Biochemist: The target is a HepT-like domain-containing protein from Variovorax: MADHILQTLLLSKAQDVERALEVMLEADAKQRKVKANHPDSYDESFHAAGIAQHIQGIYTQIESLIKQAIEQTDGKLPKSETWHQDLIRLASTATSDRGPLLDAAGTRSLKEVLGFRHIARSNYAGELDPPRVFEHIANTVAAVGAAVTGVRRMFDPSDAPPDKASERDV

The starting minibinder is: SEKNKRKFLTLALQLQQTAKNYKESLEDTLYLLKAAGSGDEEAIKKAKKKAEKVEKEFLENAKDIIKRMKEVVKKEIKESQ

Predicted starting complex, target first:
Amino acid sequence: MADHILQTLLLSKAQDVERALEVMLEADAKQRKVKANHPDSYDESFHAAGIAQHIQGIYTQIESLIKQAIEQTDGKLPKSETWHQDLIRLASTATSDRGPLLDAAGTRSLKEVLGFRHIARSNYAGELDPPRVFEHIANTVAAVGAAVTGVRRMFDPSDAPPDKASERDV
Amino acid sequence: SEKNKRKFLTLALQLQQTAKNYKESLEDTLYLLKAAGSGDEEAIKKAKKKAEKVEKEFLENAKDIIKRMKEVVKKEIKESQ
Repeated sequence: MADHILQTLLLSKAQDVERALEVMLEADAKQRKVKANHPDSYDESFHAAGIAQHIQGIYTQIESLIKQAIEQTDGKLPKSETWHQDLIRLASTATSDRGPLLDAAGTRSLKEVLGFRHIARSNYAGELDPPRVFEHIANTVAAVGAAVTGVRRMFDPSDAPPDKASERDV
Repeated sequence: SEKNKRKFLTLALQLQQTAKNYKESLEDTLYLLKAAGSGDEEAIKKAKKKAEKVEKEFLENAKDIIKRMKEVVKKEIKESQ
């Protein structure tokens, strides 16, 4: 009973992450149309600043999703100053109670987006480098896909980690 | 001019992002304080120092962005005359 309520909330949060990605991709597409059709009106810094804001917001939503999923299964969350990185590591690691939430490719993409977040936060008051911002669109798409898939897979009975008897039947 | 409008909007987005970064840094500080548990005097001292650093960085960045926004507004007014 409680598992169905928690499942509904996690799946709803995963949908919100997908919706946030769609909003970013629409915003990107609109700016690319401005560049193509009205180049005198196109401002690359404005385009990049908007995308950077979306990427950082999407990262926060992915992190919140993973954090809630891990808290529900493991009952504990990272406690150190490196907890962002520790959370990703925990999500990519199987436990006795669950398989990994993220595969290796998804883990790499999410780490790239986290690295971008650090860079974006370090550039207070300065302009972001547009090519570097745009490079992270693909990493963000991949990270969203991986996180959403991982959360949806949690509610597949086959995702449960093998118990002791299953793995130790020599 | 459209150029000045675009510069202003870019700076406004940067100001908004700076405020969001401040909020998130404070949330990180509170998360670590909660994780340490009540009565941990070292964690409390560390959280206070971190909160002060984050506030100083926010105010410095916001002040610079607002200064640049004022310059854009002044330029637009002059060009409108």

Structural biologist: All structures and outcomes here are computed predictions, with no experimental confirmation.

Biochemist: My colleague expects the binder's Glu24Ala/Ser25Tyr variant to bind more poorly than the starting design, our first reference. Is that so?

Structural biologist: Yes, predicted binding is far weaker. In the reference, Glu24 on the binder's first helix forms salt bridges with target Arg117 and Arg121 and a hydrogen bond with target Thr60, while binder Ser25 hydrogen-bonds to that same Arg121. The variant cannot be placed reliably, but alanine lacks the charge, and tyrosine may crowd the site.

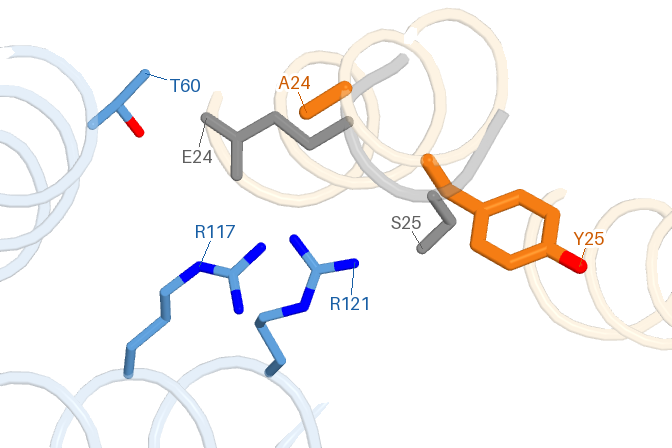
Glu24Ala/Ser25Tyr is overlaid on the reference pose near target Thr60, Arg117 and Arg121, with old side chains gray, new ones orange and target residues blue. These views use one predicted model apiece and draw its polar contacts as dashes; the description keeps to bonds found in a majority of the models.

Biochemist: Is Gln14Val/Leu32Ala predicted to be a stronger binder than the reference?

Structural biologist: No, weaker. Binder Gln14 only grazes the target's Ala125 loop, whereas Leu32, further along the first helix, rests against target Glu81 and Trp83. Alanine may give up that packing, though the variant's pose is too uncertain to tell.

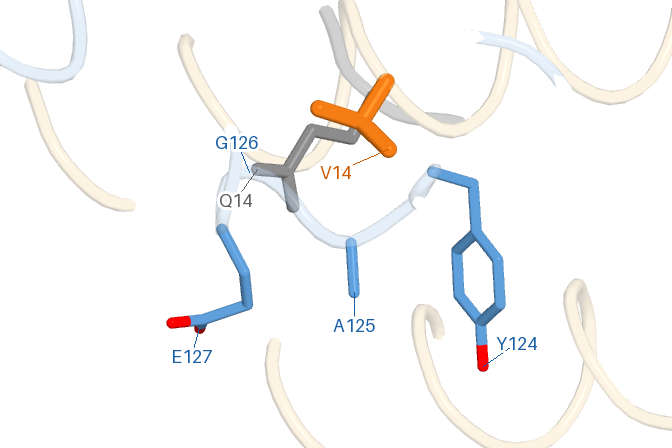
Gln14Val is shown beside target Tyr124 through Glu127.

Biochemist: Does Gln14His/Ser25Asp still hold onto the target as well in the model?

Structural biologist: Yes, and even better by prediction, so it becomes the reference. Binder His14 settles against target Ala49, Tyr124, Ala125 and Gly126, hydrogen-bonding to the glycine's backbone. Binder Asp25 turns a hydrogen bond with target Arg121 into a salt bridge. Either gain could outweigh the contacts lost at binder Thr10, Gln17 and Asn21.

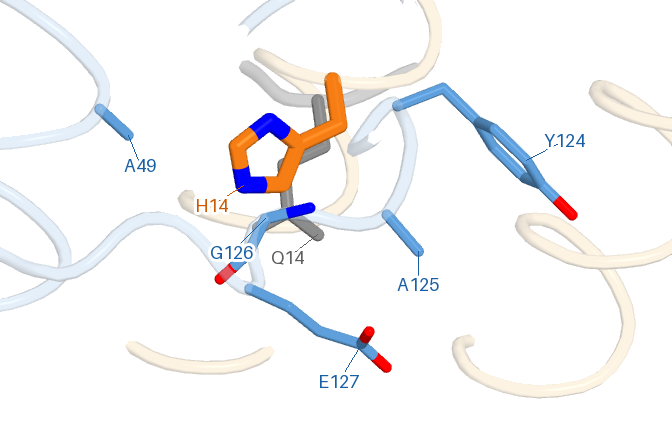
Gln14His is shown with target Ala49 and Tyr124 through Glu127.

Biochemist: Does Gln17Tyr/Asp64Ile compromise predicted binding relative to this new reference?

Structural biologist: Yes, severely, and no dependable pose emerges. Binder Gln17 lies against target Gln56, and Asp64, on the binder's second helix, hydrogen-bonds to target Tyr124. Isoleucine's side chain cannot make that bond, and tyrosine may be too bulky at position 17.

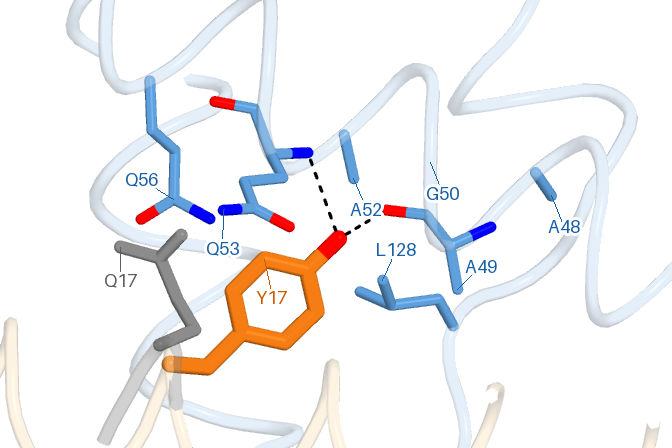
Gln17Tyr is shown near target Ala49, Gln53 and Gln56.

Biochemist: My colleague suspects Asp28Ser/Arg68Met binds more poorly. Do the predictions agree?

Structural biologist: Yes, they do. Binder Asp28 hydrogen-bonds to target His84, while serine bonds to target Trp83 instead, and binder Leu32 loses target Glu81. Met68 on the binder's second helix gains packing against target Ala125, apparently too little to compensate.

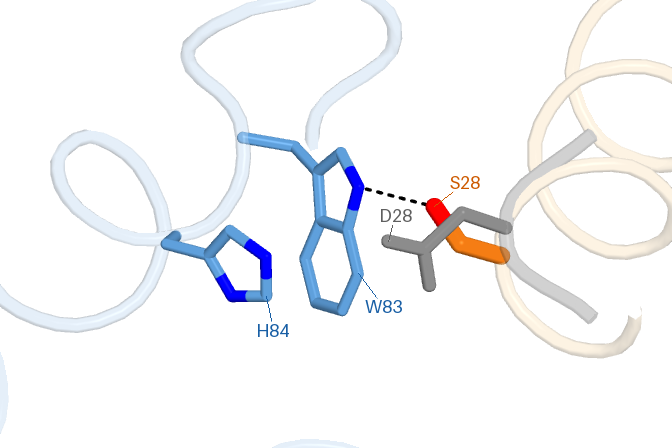
Asp28Ser is shown with target Trp83 and His84.

Biochemist: Is Asp28Glu/Arg68Pro a stronger binder in the model?

Structural biologist: No, it is predicted to be weaker. Binder Glu28 keeps the charge yet also trades the bond to target His84 for one to Trp83, suggesting that aspartate's reach matters. Proline removes a marginal contact and may disturb the binder's second helix.

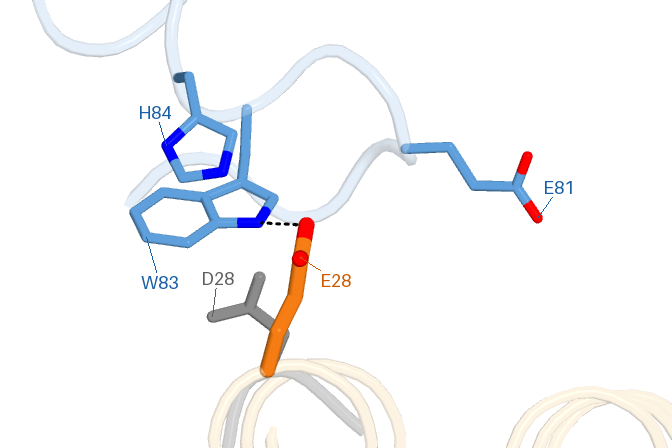
Asp28Glu is shown with target Glu81, Trp83 and His84.

Biochemist: Is Asn21Arg/Glu24Gln expected to hold on as well as the reference?

Structural biologist: No, much less well, with no reliable placement in the model. Binder Asn21 lies against target Arg121, which binder Glu24 pairs with. Adding a positive charge while removing a negative one probably suits this arginine patch poorly.

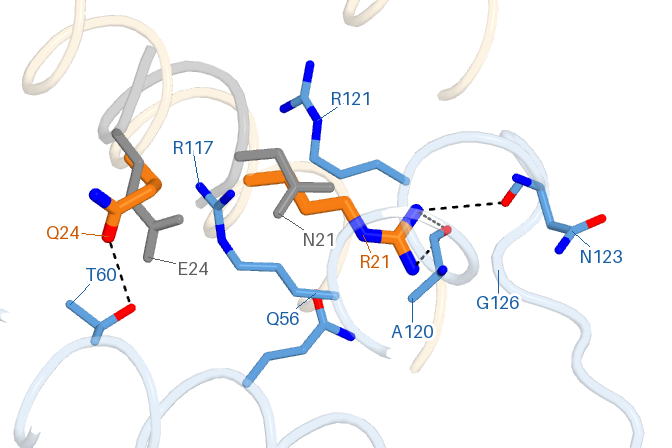
Asn21Arg/Glu24Gln is shown near target Thr60, Arg117 and Arg121.

Biochemist: Does Thr10Phe/Glu24Gln compromise modelled binding?

Structural biologist: Yes, greatly. Binder Phe10 reaches target Ser45, Phe46 and Gly126, where threonine makes little contact. Binder Gln24 hydrogen-bonds to target Arg117 and Arg121, but the salt bridges and the bond to target Thr60 disappear. Neutral hydrogen bonds seem a poor substitute for charge pairing here.

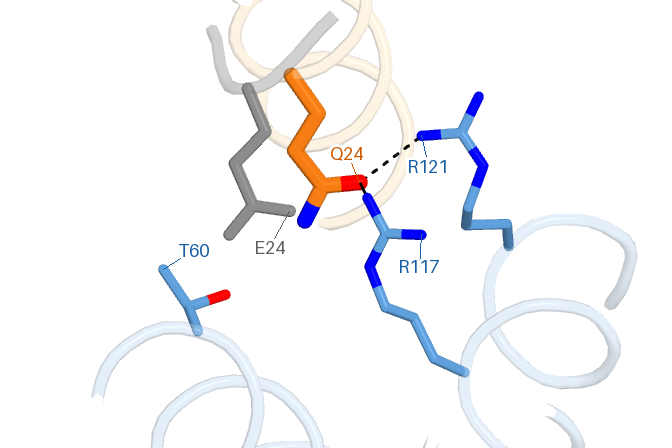
Glu24Gln is shown with target Thr60, Arg117 and Arg121.

Biochemist: Is Asn21Glu/Glu24Asp a poorer binder, as my colleague expects?

Structural biologist: Yes, far poorer by prediction. Aspartate keeps binder Glu24's charge but may fall short of target Thr60 and the arginines. Binder Glu21 also puts another acid into an already acidic stretch. Without a trustworthy pose, both explanations are tentative.

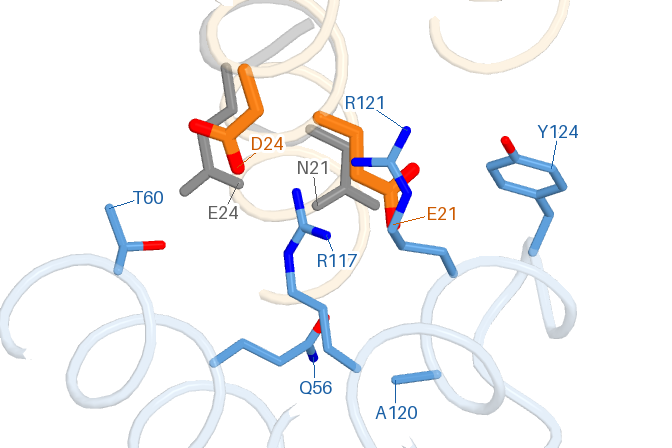
Asn21Glu/Glu24Asp is shown near target Thr60, Arg117 and Arg121.

Biochemist: Is Arg6Asn/Asn61His predicted to bind more strongly?

Structural biologist: Yes, and it becomes the reference. Binder Asn6 stays against target Asp43 but loses arginine's hydrogen bond to the target's Ser41 backbone. On the binder's second helix, His61 meets target Tyr124 as asparagine does. These contacts do not explain the gain.

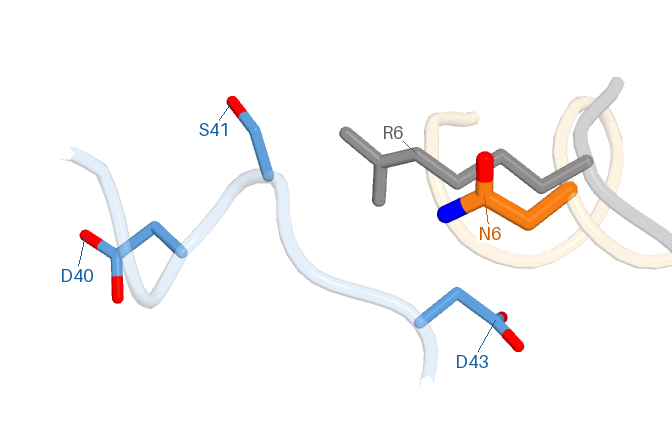
Arg6Asn is shown with target Asp40, Ser41 and Asp43.

Biochemist: Does Glu24His/Asp28Phe keep the same modelled hold on the target?

Structural biologist: No, its predicted hold is far weaker. Binder His24 turns to target Glu63 and Trp83, leaving Thr60 and the arginines. Binder Phe28 keeps contact with target Trp83 but lacks the His84 bond, and binder Tyr31 loses some packing. The rings apparently cannot replace the acids' polar network.

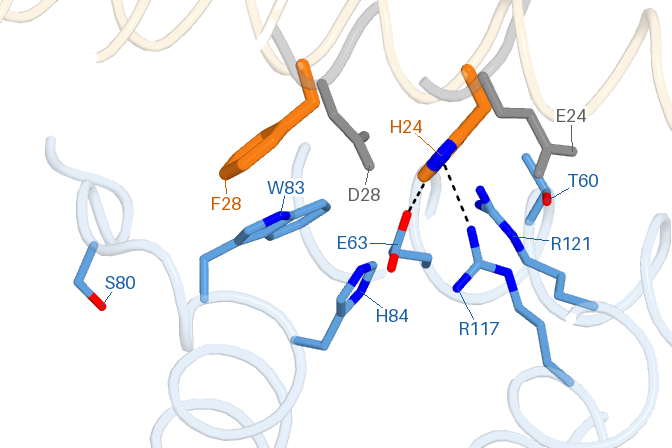
Glu24His/Asp28Phe is shown near target Glu63, Trp83, His84, Arg117 and Arg121.

Biochemist: Does Leu13Ile/Ile65Leu compromise predicted binding?

Structural biologist: No, it is an improvement, and both mutations carry forward. Binder Ile13 keeps leucine's packing against target Phe46, Ala49 and Gln53, though a backbone hydrogen bond goes. Binder Leu65 adds target Ala125 to the Tyr124 contact, and binder His14 regains target Ala49. The altered branching plausibly gives a closer fit.

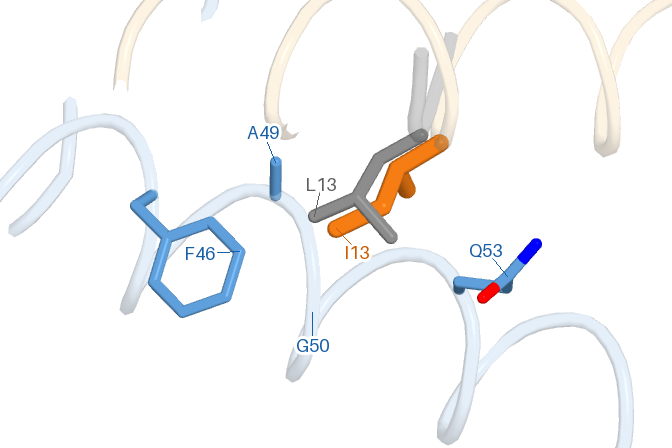
Leu13Ile is shown with target Phe46, Ala49, Gly50 and Gln53.

Biochemist: My colleague expects Asn6Arg/Ile13Leu to bind more poorly than that reference. What is your opinion?

Structural biologist: The prediction supports your colleague. Restoring binder Arg6 makes a salt bridge with target Asp43, but binder Leu13 loses packing against target Ala49 and Gln53 while recovering its backbone bond. Packing may matter more here, although this step cannot separate the two reversions.

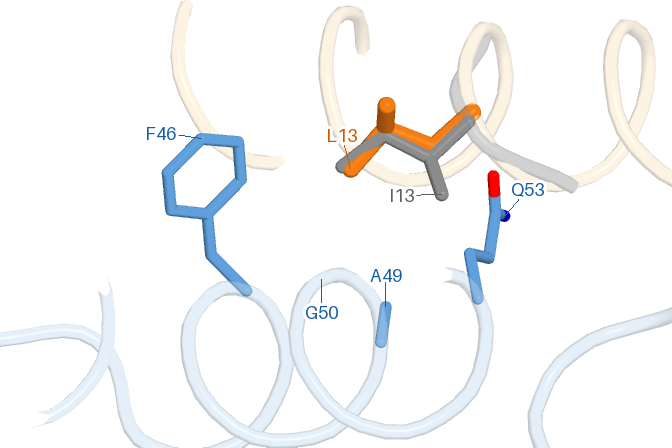
Ile13Leu is shown with target Phe46, Ala49, Gly50 and Gln53.

Biochemist: Is Lys20Glu/Glu24Arg computed to be a stronger binder?

Structural biologist: No, weaker. Binder Arg24 touches target Thr60 but brings a positive charge near target Arg117, probably replacing attraction with repulsion. Binder Lys20 only brushes target Gln53, and glutamate there finds no lasting partner.

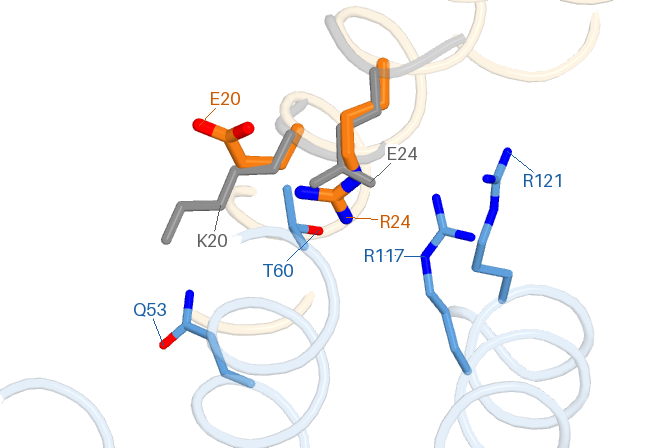
Lys20Glu/Glu24Arg is shown with target Gln53, Thr60, Arg117 and Arg121.

Biochemist: Is His14Lys/Glu24Asp expected to hold on as well as before?

Structural biologist: No, less well by prediction. Binder Lys14 hydrogen-bonds to the target backbone at Ala125 and Gly126 but loses histidine's contact with Ala49. Binder Asp24 scarcely reaches target Thr60, Arg117 and Arg121, again suggesting that glutamate's length matters.

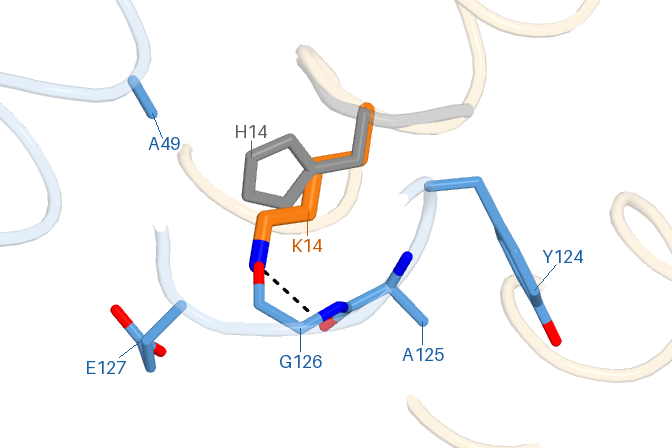
His14Lys is shown with target Ala49 and Tyr124 through Glu127.

Biochemist: Does Asn6Arg/His61Asp compromise binding in the model?

Structural biologist: Yes, predicted binding falls. Binder Arg6 adds contact with target Phe46. Binder Asp61 still meets target Tyr124, but binder Asp64 stops packing against that ring. Placing two acids a helical turn apart may unsettle this patch.

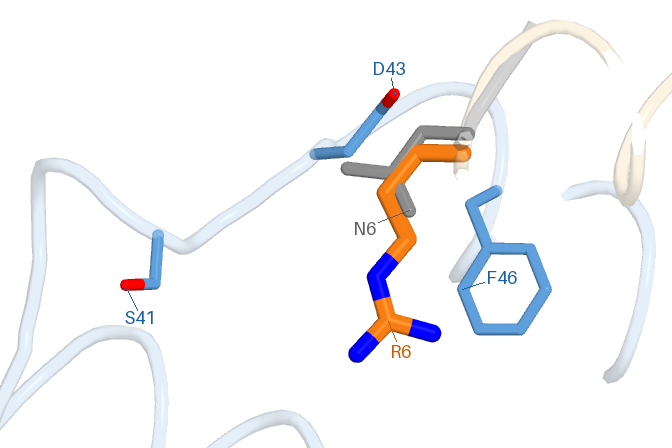
Asn6Arg is shown with target Ser41, Asp43 and Phe46.

Biochemist: Is it true, as my colleague predicts, that Glu24Trp/Asp64Phe binds more poorly?

Structural biologist: Yes, much more poorly in the model. Binder Trp24 lies against target Gln56, Gly57 and Thr60, without glutamate's salt bridges. Binder Phe64 contacts target Ala125 instead of bonding to Tyr124, which binder Leu65 also loses. Hydrophobic bulk seems not to repay the lost polar contacts.

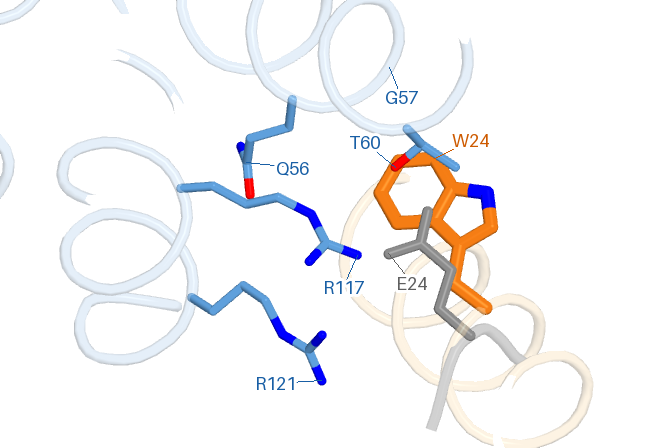
Glu24Trp is shown with target Gln56, Gly57, Thr60, Arg117 and Arg121.

Biochemist: Is Tyr31Lys/His61Asn predicted to be stronger than the reference?

Structural biologist: No, far weaker. Binder Tyr31 nestles against target Lys67, Leu77 and Trp83 and hydrogen-bonds to the target's Pro78 backbone. Lysine loses all this and puts like charge near Lys67. Binder Asn61 still touches target Tyr124, so position 31 is the likelier cause.

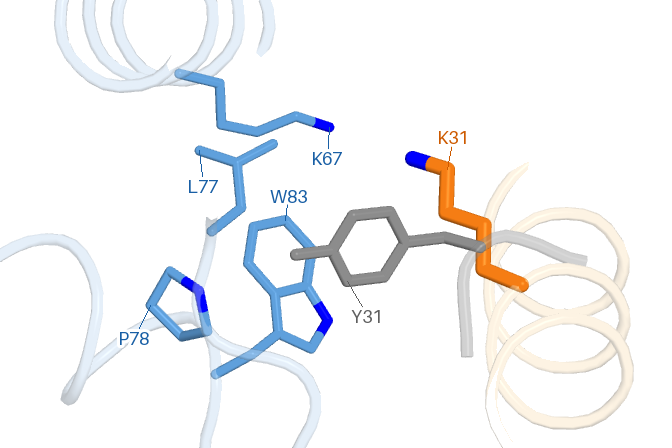
Tyr31Lys is shown with target Lys67, Leu77, Pro78 and Trp83.

Biochemist: Which design comes out best overall?

Structural biologist: The one carrying Arg6Asn/Leu13Ile/Gln14His/Ser25Asp/Asn61His/Ile65Leu, which has a confidently modelled interface and is predicted to bind far better than the start: SEKNKNKFLTLAIHLQQTAKNYKEDLEDTLYLLKAAGSGDEEAIKKAKKKAEKVEKEFLEHAKDLIKRMKEVVKKEIKESQ

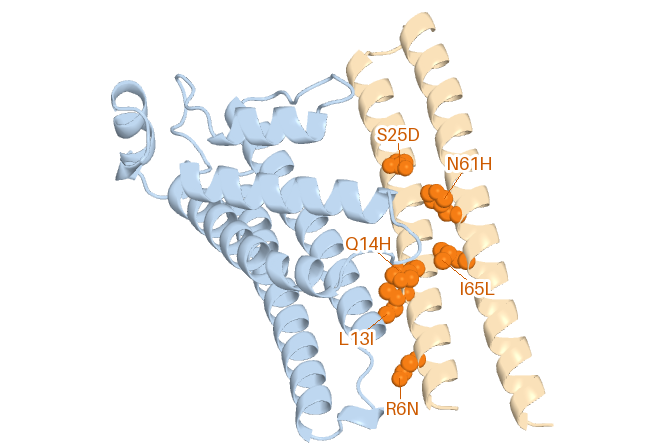
The final complex shows the target in pale blue and the binder in pale orange, with side chains changed from the start as orange spheres.

Biochemist: So what does this target want from a binder?

Structural biologist: The mutations come in pairs, so individual preferences are inferences. Most consistently, the predictions favor glutamate at binder position 24, with the charge and length to engage target Thr60, Arg117 and Arg121. Every variant replacing it fares worse, even with aspartate or glutamine. Binder Asn21 and Asp25 support it at target Arg121.

Further along that helix, they favor binder Asp28 for its bond to target His84, with aromatic Tyr31 and aliphatic Leu32 of the binder around target Trp83. Toward the other end, they favor binder Asn6 beside target Asp43, a branched Ile13 against target Phe46, and a His14 ring between target Ala49 and the Ala125 loop. On the second helix, binder His61, Asp64 and Leu65 surround target Tyr124 with packing and a hydrogen bond.

The predictions argue against positive charges facing the target's arginines or Lys67, against proline in the second helix, and against exchanging the binder's interface acids for hydrophobic bulk.